The target is a helix-turn-helix protein of the TFIIEalpha/SarR/Rpc3 type from Bacillota, possibly a single domain of a longer chain.

Target sequence: MLQITLPEYFVQVNNRLPEEAGRVLNALTEHGGMNKEELSLTSKVKRAVLDHVIMQLYALGLINVNTEGKSKICSLTGLGMDFLTIEANNDIEGLG

Starting nanobody (VHH): QVQLQESGGGLVQPGGSLRLSCAASGFFIVAVSMSWVRQAPGEGREWVSRINSIKGRKYYADSVKGRFTIARDNVKNTLYLLMDSLKSDDTAVYYCARSTDPDDDLEGFDYWGQGTQVTVSS

Modelled complex:
Amino acid sequence: MLQITLPEYFVQVNNRLPEEAGRVLNALTEHGGMNKEELSLTSKVKRAVLDHVIMQLYALGLINVNTEGKSKICSLTGLGMDFLTIEANNDIEGLG
Amino acid sequence: QVQLQESGGGLVQPGGSLRLSCAASGFFIVAVSMSWVRQAPGEGREWVSRINSIKGRKYYADSVKGRFTIARDNVKNTLYLLMDSLKSDDTAVYYCARSTDPDDDLEGFDYWGQGTQVTVSS
């Protein structure tokens, strides 16, 4: 039986996500929820790549995508905030 | 609003060590590329080190490789530069800078701190 803690899982997520995911998460933290066109411009991630990154982040539970009128609004979840602030993602080499 | 504040500079003898800190607010440093850049008297700005977003891959200029270590603390939202085996050539104002595009050089940095003076003198 294989078990993994949430911090260990987040290290694996951190090692697998592309750096564009950082730009998307940063845009959502600085500006709040936004539609995909706004997010593409703010994060400087081209739309084709952005759609891929959104699918990854949504599947991991780090963002929500909610329909508001004609638009789909991307926003950061509580788990997404935890991912950005969890100690397991610290660079312990610099702390020695 | 984005703010970057460096600290930890000072006067040190050759061979000595210093740790610089850069406290960040208004964003999470794990989500962006962060760099240290220095400017010696009468010189242009020289990129020193970078840590990329998310995975945190680290890069160093050849002049500091093996002597300096970049690190980040995501809980304190603080970037560090650990400087060992300091030389007189390391005397400069040290800046931390943020970029959302790790492929850019100095022109790609959107926010800069005010700088902290490091002086290496016997």

Numbering is sequential along each chain, without an antibody scheme. The site spanned a mostly helical stretch from target N14 to E30, a patch around T42 and K44, and a helix end and loop from F83 to I92. The nanobody met it with all three CDRs and part of its framework. All structures and binding effects described here were computed, and none has been checked by experiment.

## Round 1: A31Y and T100Y

Binder A31, in CDR1, sat against target G22 and N26, while T100 in CDR3 grazed target R23, N26 and K44. With tyrosine at both positions, the design fell far behind in the prediction. No reliable pose emerged, so crowding by the rings was only a plausible explanation.

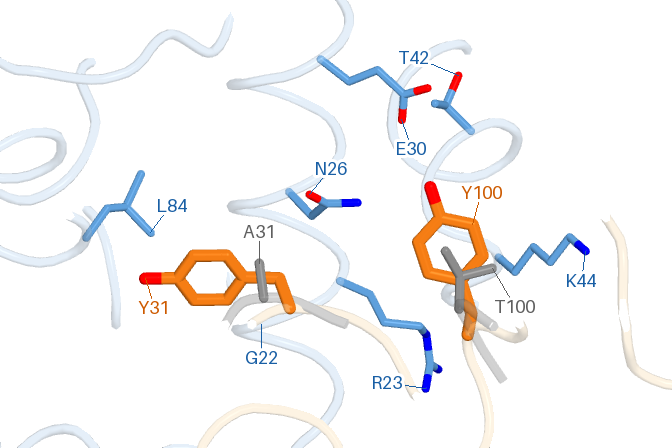
A31Y and T100Y near target G22, N26 and K44, with old side chains gray, new ones orange and target residues blue. The close-ups each come from a single predicted structure, whose polar contacts are dashed; the text goes by what most predictions agree on, which may be fewer bonds.

## Round 2: V30I and D101L

In CDR1, V30 rested on target L84; D101 in CDR3 had no steady partner. Computed binding went up, and this became the working design. I30 reached target N89 as well as L84, and L101 lay against target R23. Either added contact could have helped.

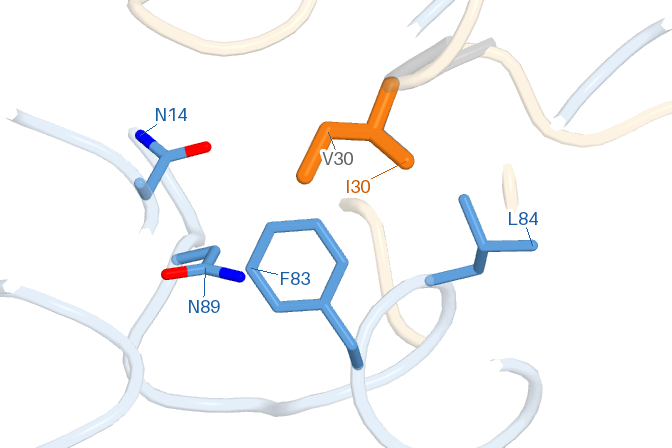
V30I beside target L84 and N89.

## Round 3: F28M and K58H

The ring of F28 in CDR1 covered target T29, M81, L84 and T85, whereas K58 in CDR2 now only brushed target D91. The modelled interaction got much weaker. Without a dependable pose, loss of the ring was a reasonable but unproven suspect.

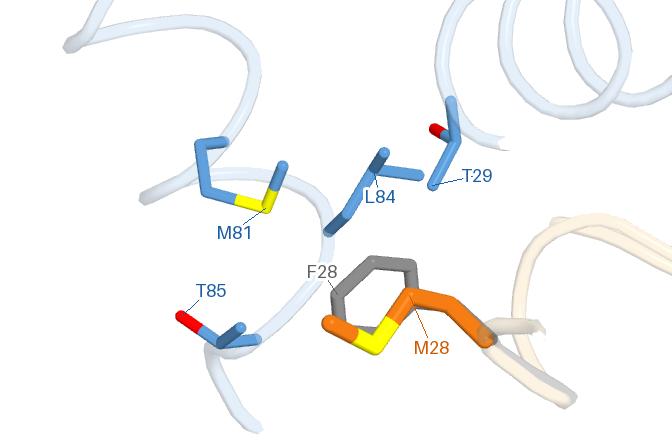
F28M among target T29, M81, L84 and T85.

## Round 4: N52K and K55S

Both substitutions fell in CDR2, where N52 hydrogen-bonded to target E19 and K55 leaned on target N15. Together they were predicted to weaken binding. K52 formed a salt bridge with E19, but S55 only skimmed target N14. The new charge pair apparently did not repay the lost hydrogen bond and packing.

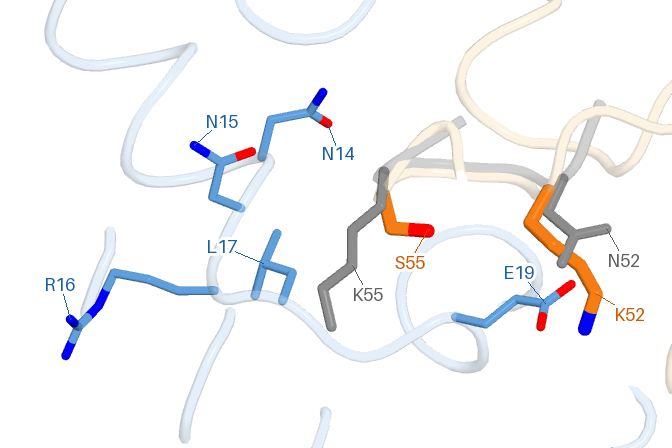
N52K and K55S near target N14, N15 and E19.

## Round 5: I54L and K58R

I54 in CDR2 touched target N14, L17 and G22, with a backbone hydrogen bond to N14; binder K58 scarcely reached target D91. This pair came out ahead in the prediction and was carried forward. L54 kept the hydrogen bond and nestled among target L17, A21, G22 and F83, while R58 formed a salt bridge with D91. A better fit in that nonpolar pocket, the charge pairing, or both may have been responsible.

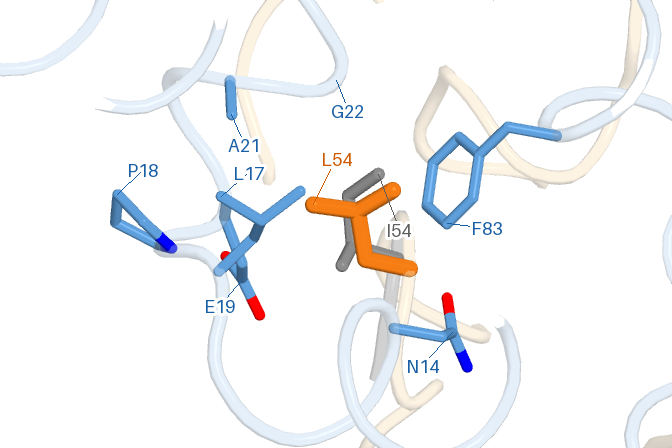
I54L among target L17, A21, G22 and F83.

## Round 6: A31Q

Glutamine replaced the binder alanine lying against target G22 and N26. Computed binding dropped sharply, and the complex could not be placed with confidence. Glycine lets a partner approach a helix closely, which probably left room for little more than a methyl group.

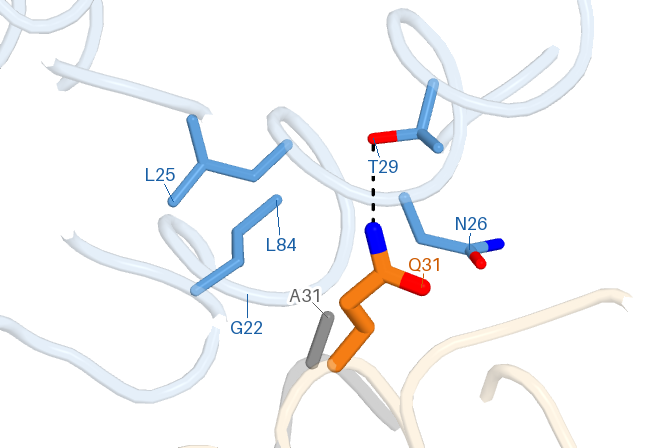
A31Q facing target G22 and N26.

## Round 7: F28Y

This substitution added a hydroxyl to the binder ring resting on target T29, M81, L84 and T85. Predicted binding was essentially unchanged, and the working design kept F28. Tyrosine touched the same residues, suggesting that the hydroxyl was accommodated but contributed little.

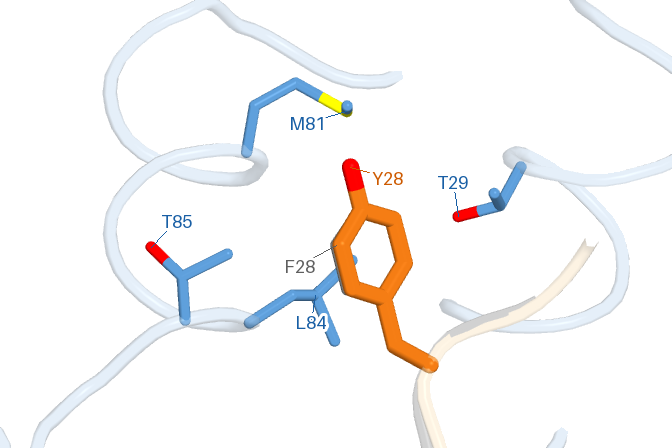
F28Y against target T29, M81, L84 and T85.

## Round 8: S53Y and L54H

Binder S53 hydrogen-bonded to the backbone of target E19, and neighboring L54 filled the nonpolar pocket. Replacing both was predicted to diminish binding greatly. No trustworthy pose remained to show whether tyrosine's bulk or histidine's polarity mattered more.

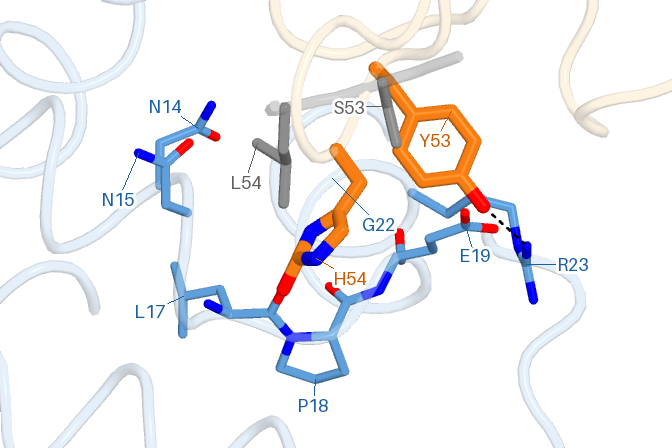
S53Y and L54H near target L17, E19 and G22.

## Round 9: V32G and L101R

V32 in CDR1 contacted target N26, and binder L101 lay along target R23 and K44. The prediction came out about level, so neither substitution was kept. G32 hardly reached N26 and R101 found no stable partner. However, binder V2 and F27 picked up target E30, and F27 also met N26, perhaps offsetting the losses.

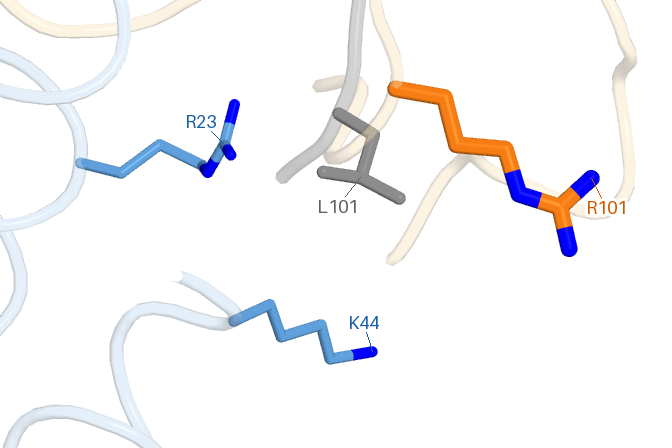
L101R beside target R23 and K44.

## Round 10: L54H

Histidine alone now replaced the binder leucine seated among target L17, A21, G22 and F83. The modelled interaction became far weaker, with no reliable pose. This substitution was therefore damaging even without S53Y, probably because a rigid, polar ring suited the greasy pocket poorly.

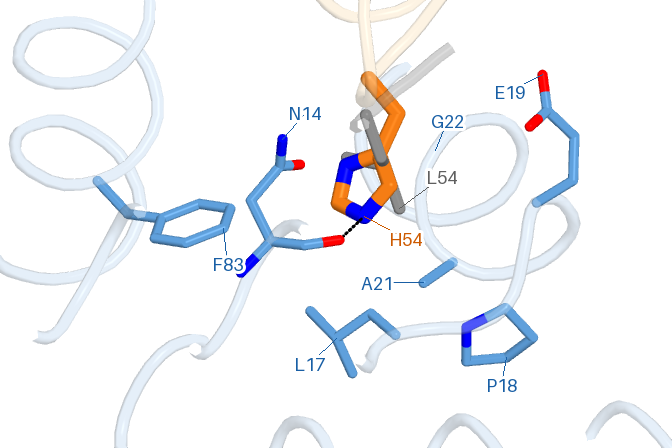
L54H among target L17, A21, G22 and F83.

## Round 11: T100L

Binder T100 made only glancing contact with target R23 and K44. Leucine was predicted to strengthen binding and joined the working design. It took over the K44 contact from binder L101, while framework A71 gained target I92. The longer nonpolar side chain likely suited the hydrocarbon stem of the lysine.

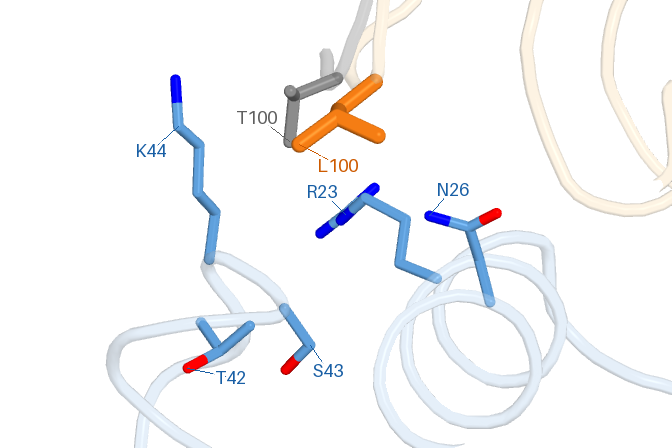
T100L near target R23 and K44.

## Round 12: F28H and I30L

In CDR1, F28 still covered target T29, M81, L84 and T85, and I30 touched L84. Computed binding rose, and both substitutions were retained. H28 held only T29 and L84, L30 contacted target L84 and N89, and binder L101 regained target K44. Leucine's fit may have outweighed the smaller ring's reduced coverage, though their contributions were not separated.

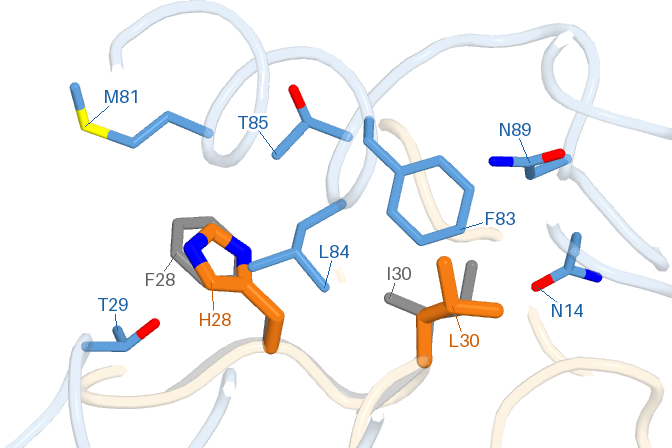
F28H and I30L near target T29, L84 and N89.

## Round 13: A31T and P102N

Binder A31 abutted target G22 and N26, while P102 in CDR3 just grazed target E19. The variant finished far behind in the prediction. T31 gained a hydrogen bond to N26 and N102 one to E19, yet binder L54 lost target F83. Threonine may have wedged the surfaces apart, and removing proline may have loosened CDR3.

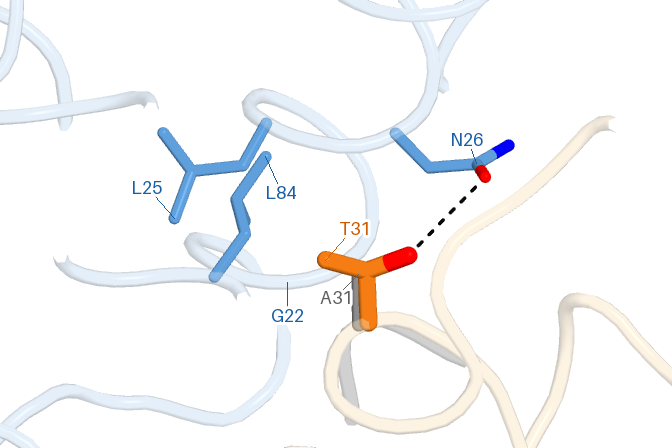
A31T facing target G22 and N26.

## Round 14: L30I and P102Q

Binder L30 lay on target L84 and N89, and P102 sat at the edge of target E19. Computed binding went down. I30 traded N89 for target I86, Q102 hydrogen-bonded to E19, and binder L101 slipped off target K44. Either the altered branching or a less constrained CDR3 could explain the decline.

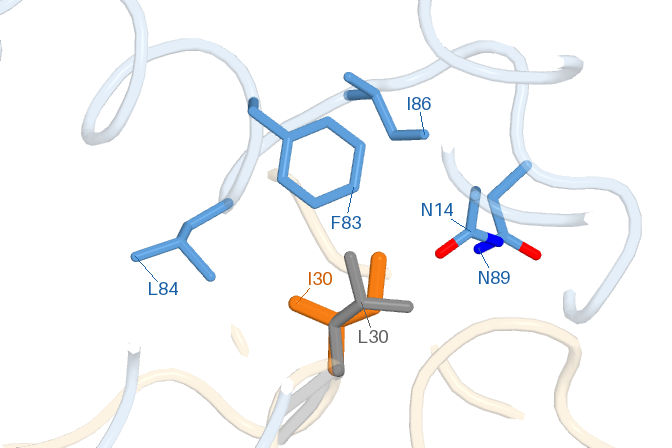
L30I beside target L84, I86 and N89.

## Round 15: L100Q

Glutamine replaced the binder leucine resting on target K44, and the modelled interaction got weaker. Q100 hydrogen-bonded to the backbone of target T42, but neither it nor binder L101 packed against K44. Nonpolar contact there seemed worth more than the polar bond.

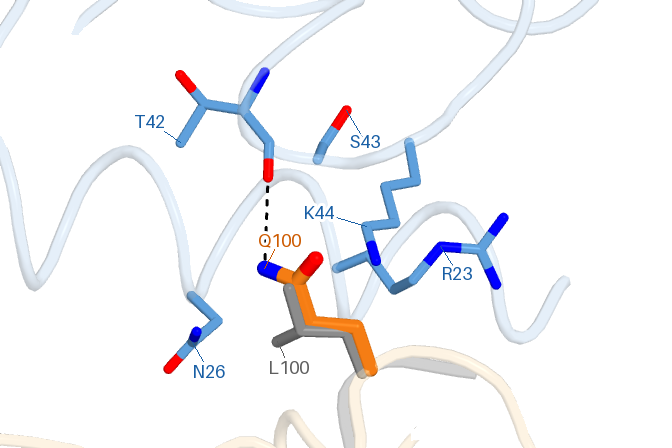
L100Q near target T42 and K44.

## Round 16: P102D

Binder P102, only lightly in touch with target E19, became aspartate. The substitution was predicted to diminish binding. D102 pressed against E19, bringing negative charges together. Repulsion was a likely cause, although neutral replacements had also appeared in losing variants, so proline's rigidity may have mattered too.

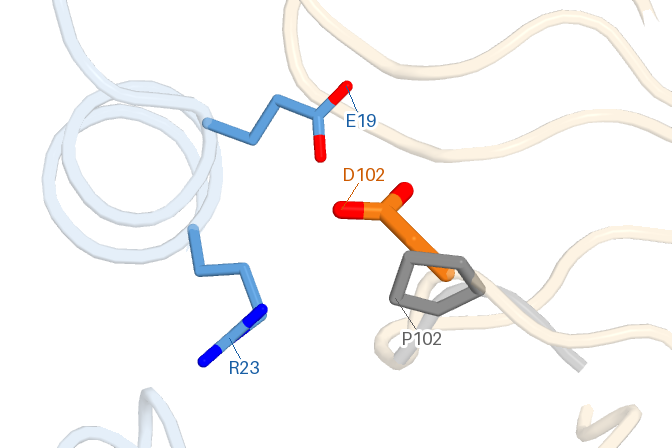
P102D beside target E19 and R23.

## Round 17: L30N and L100Y

Binder L30 contacted target L84 and N89, and L100 leaned on target K44. With both replaced, the design came out behind in the prediction. N30 exchanged its packing for a hydrogen bond to target N14. Y100 spread over target R23, S43 and K44 and hydrogen-bonded to the R23 backbone. Lost packing at position 30 was a plausible cost, but tyrosine's own effect remained unresolved.

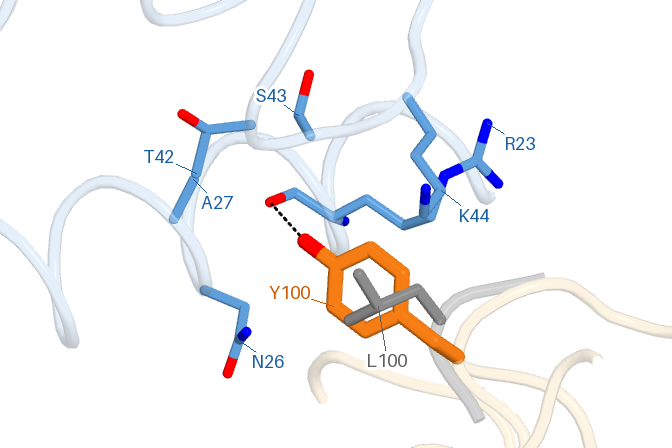
L100Y near target R23, S43 and K44.

## The resulting design

The best design overall came from round 12 and stood far ahead of the start in predicted binding. It carried F28H, V30L, I54L, K58R, T100L and D101L.

Final sequence: QVQLQESGGGLVQPGGSLRLSCAASGFHILAVSMSWVRQAPGEGREWVSRINSLKGRRYYADSVKGRFTIARDNVKNTLYLLMDSLKSDDTAVYYCARSLLPDDDLEGFDYWGQGTQVTVSS

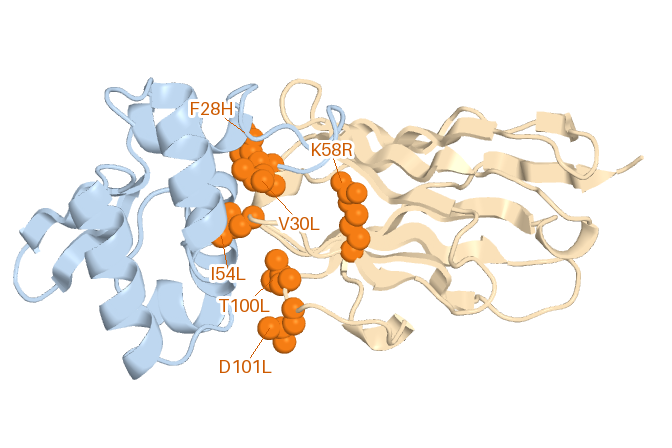
The final complex, with the target pale blue, the binder pale orange and side chains differing from the start as orange spheres.

## What this target wants

The predictions favored closely fitted nonpolar side chains: leucine at binder position 54 in the pocket by target L17 and F83, at 30 against target L84, and at 100 and 101 along target R23 and K44. They favored a small alanine at 31, opposite target G22. Position 28 accepted phenylalanine, tyrosine or, alongside L30, histidine, suggesting a preference for a flat ring.

Polar contacts surrounded this packing. Binder N52 bonded to target E19, binder R98 paired with target E30, and framework residues 72 to 74 gripped the target loop from N89 to I92, though R98 and the framework were never varied. Binder R58 was retained, but its salt bridge was not evident in the final model.

The predictions argued against enlarging position 31, putting polar side chains at 54 or 100 and probably 30, and replacing P102, including with an acid beside target E19. New hydrogen bonds repeatedly failed to raise computed binding when existing packing was lost.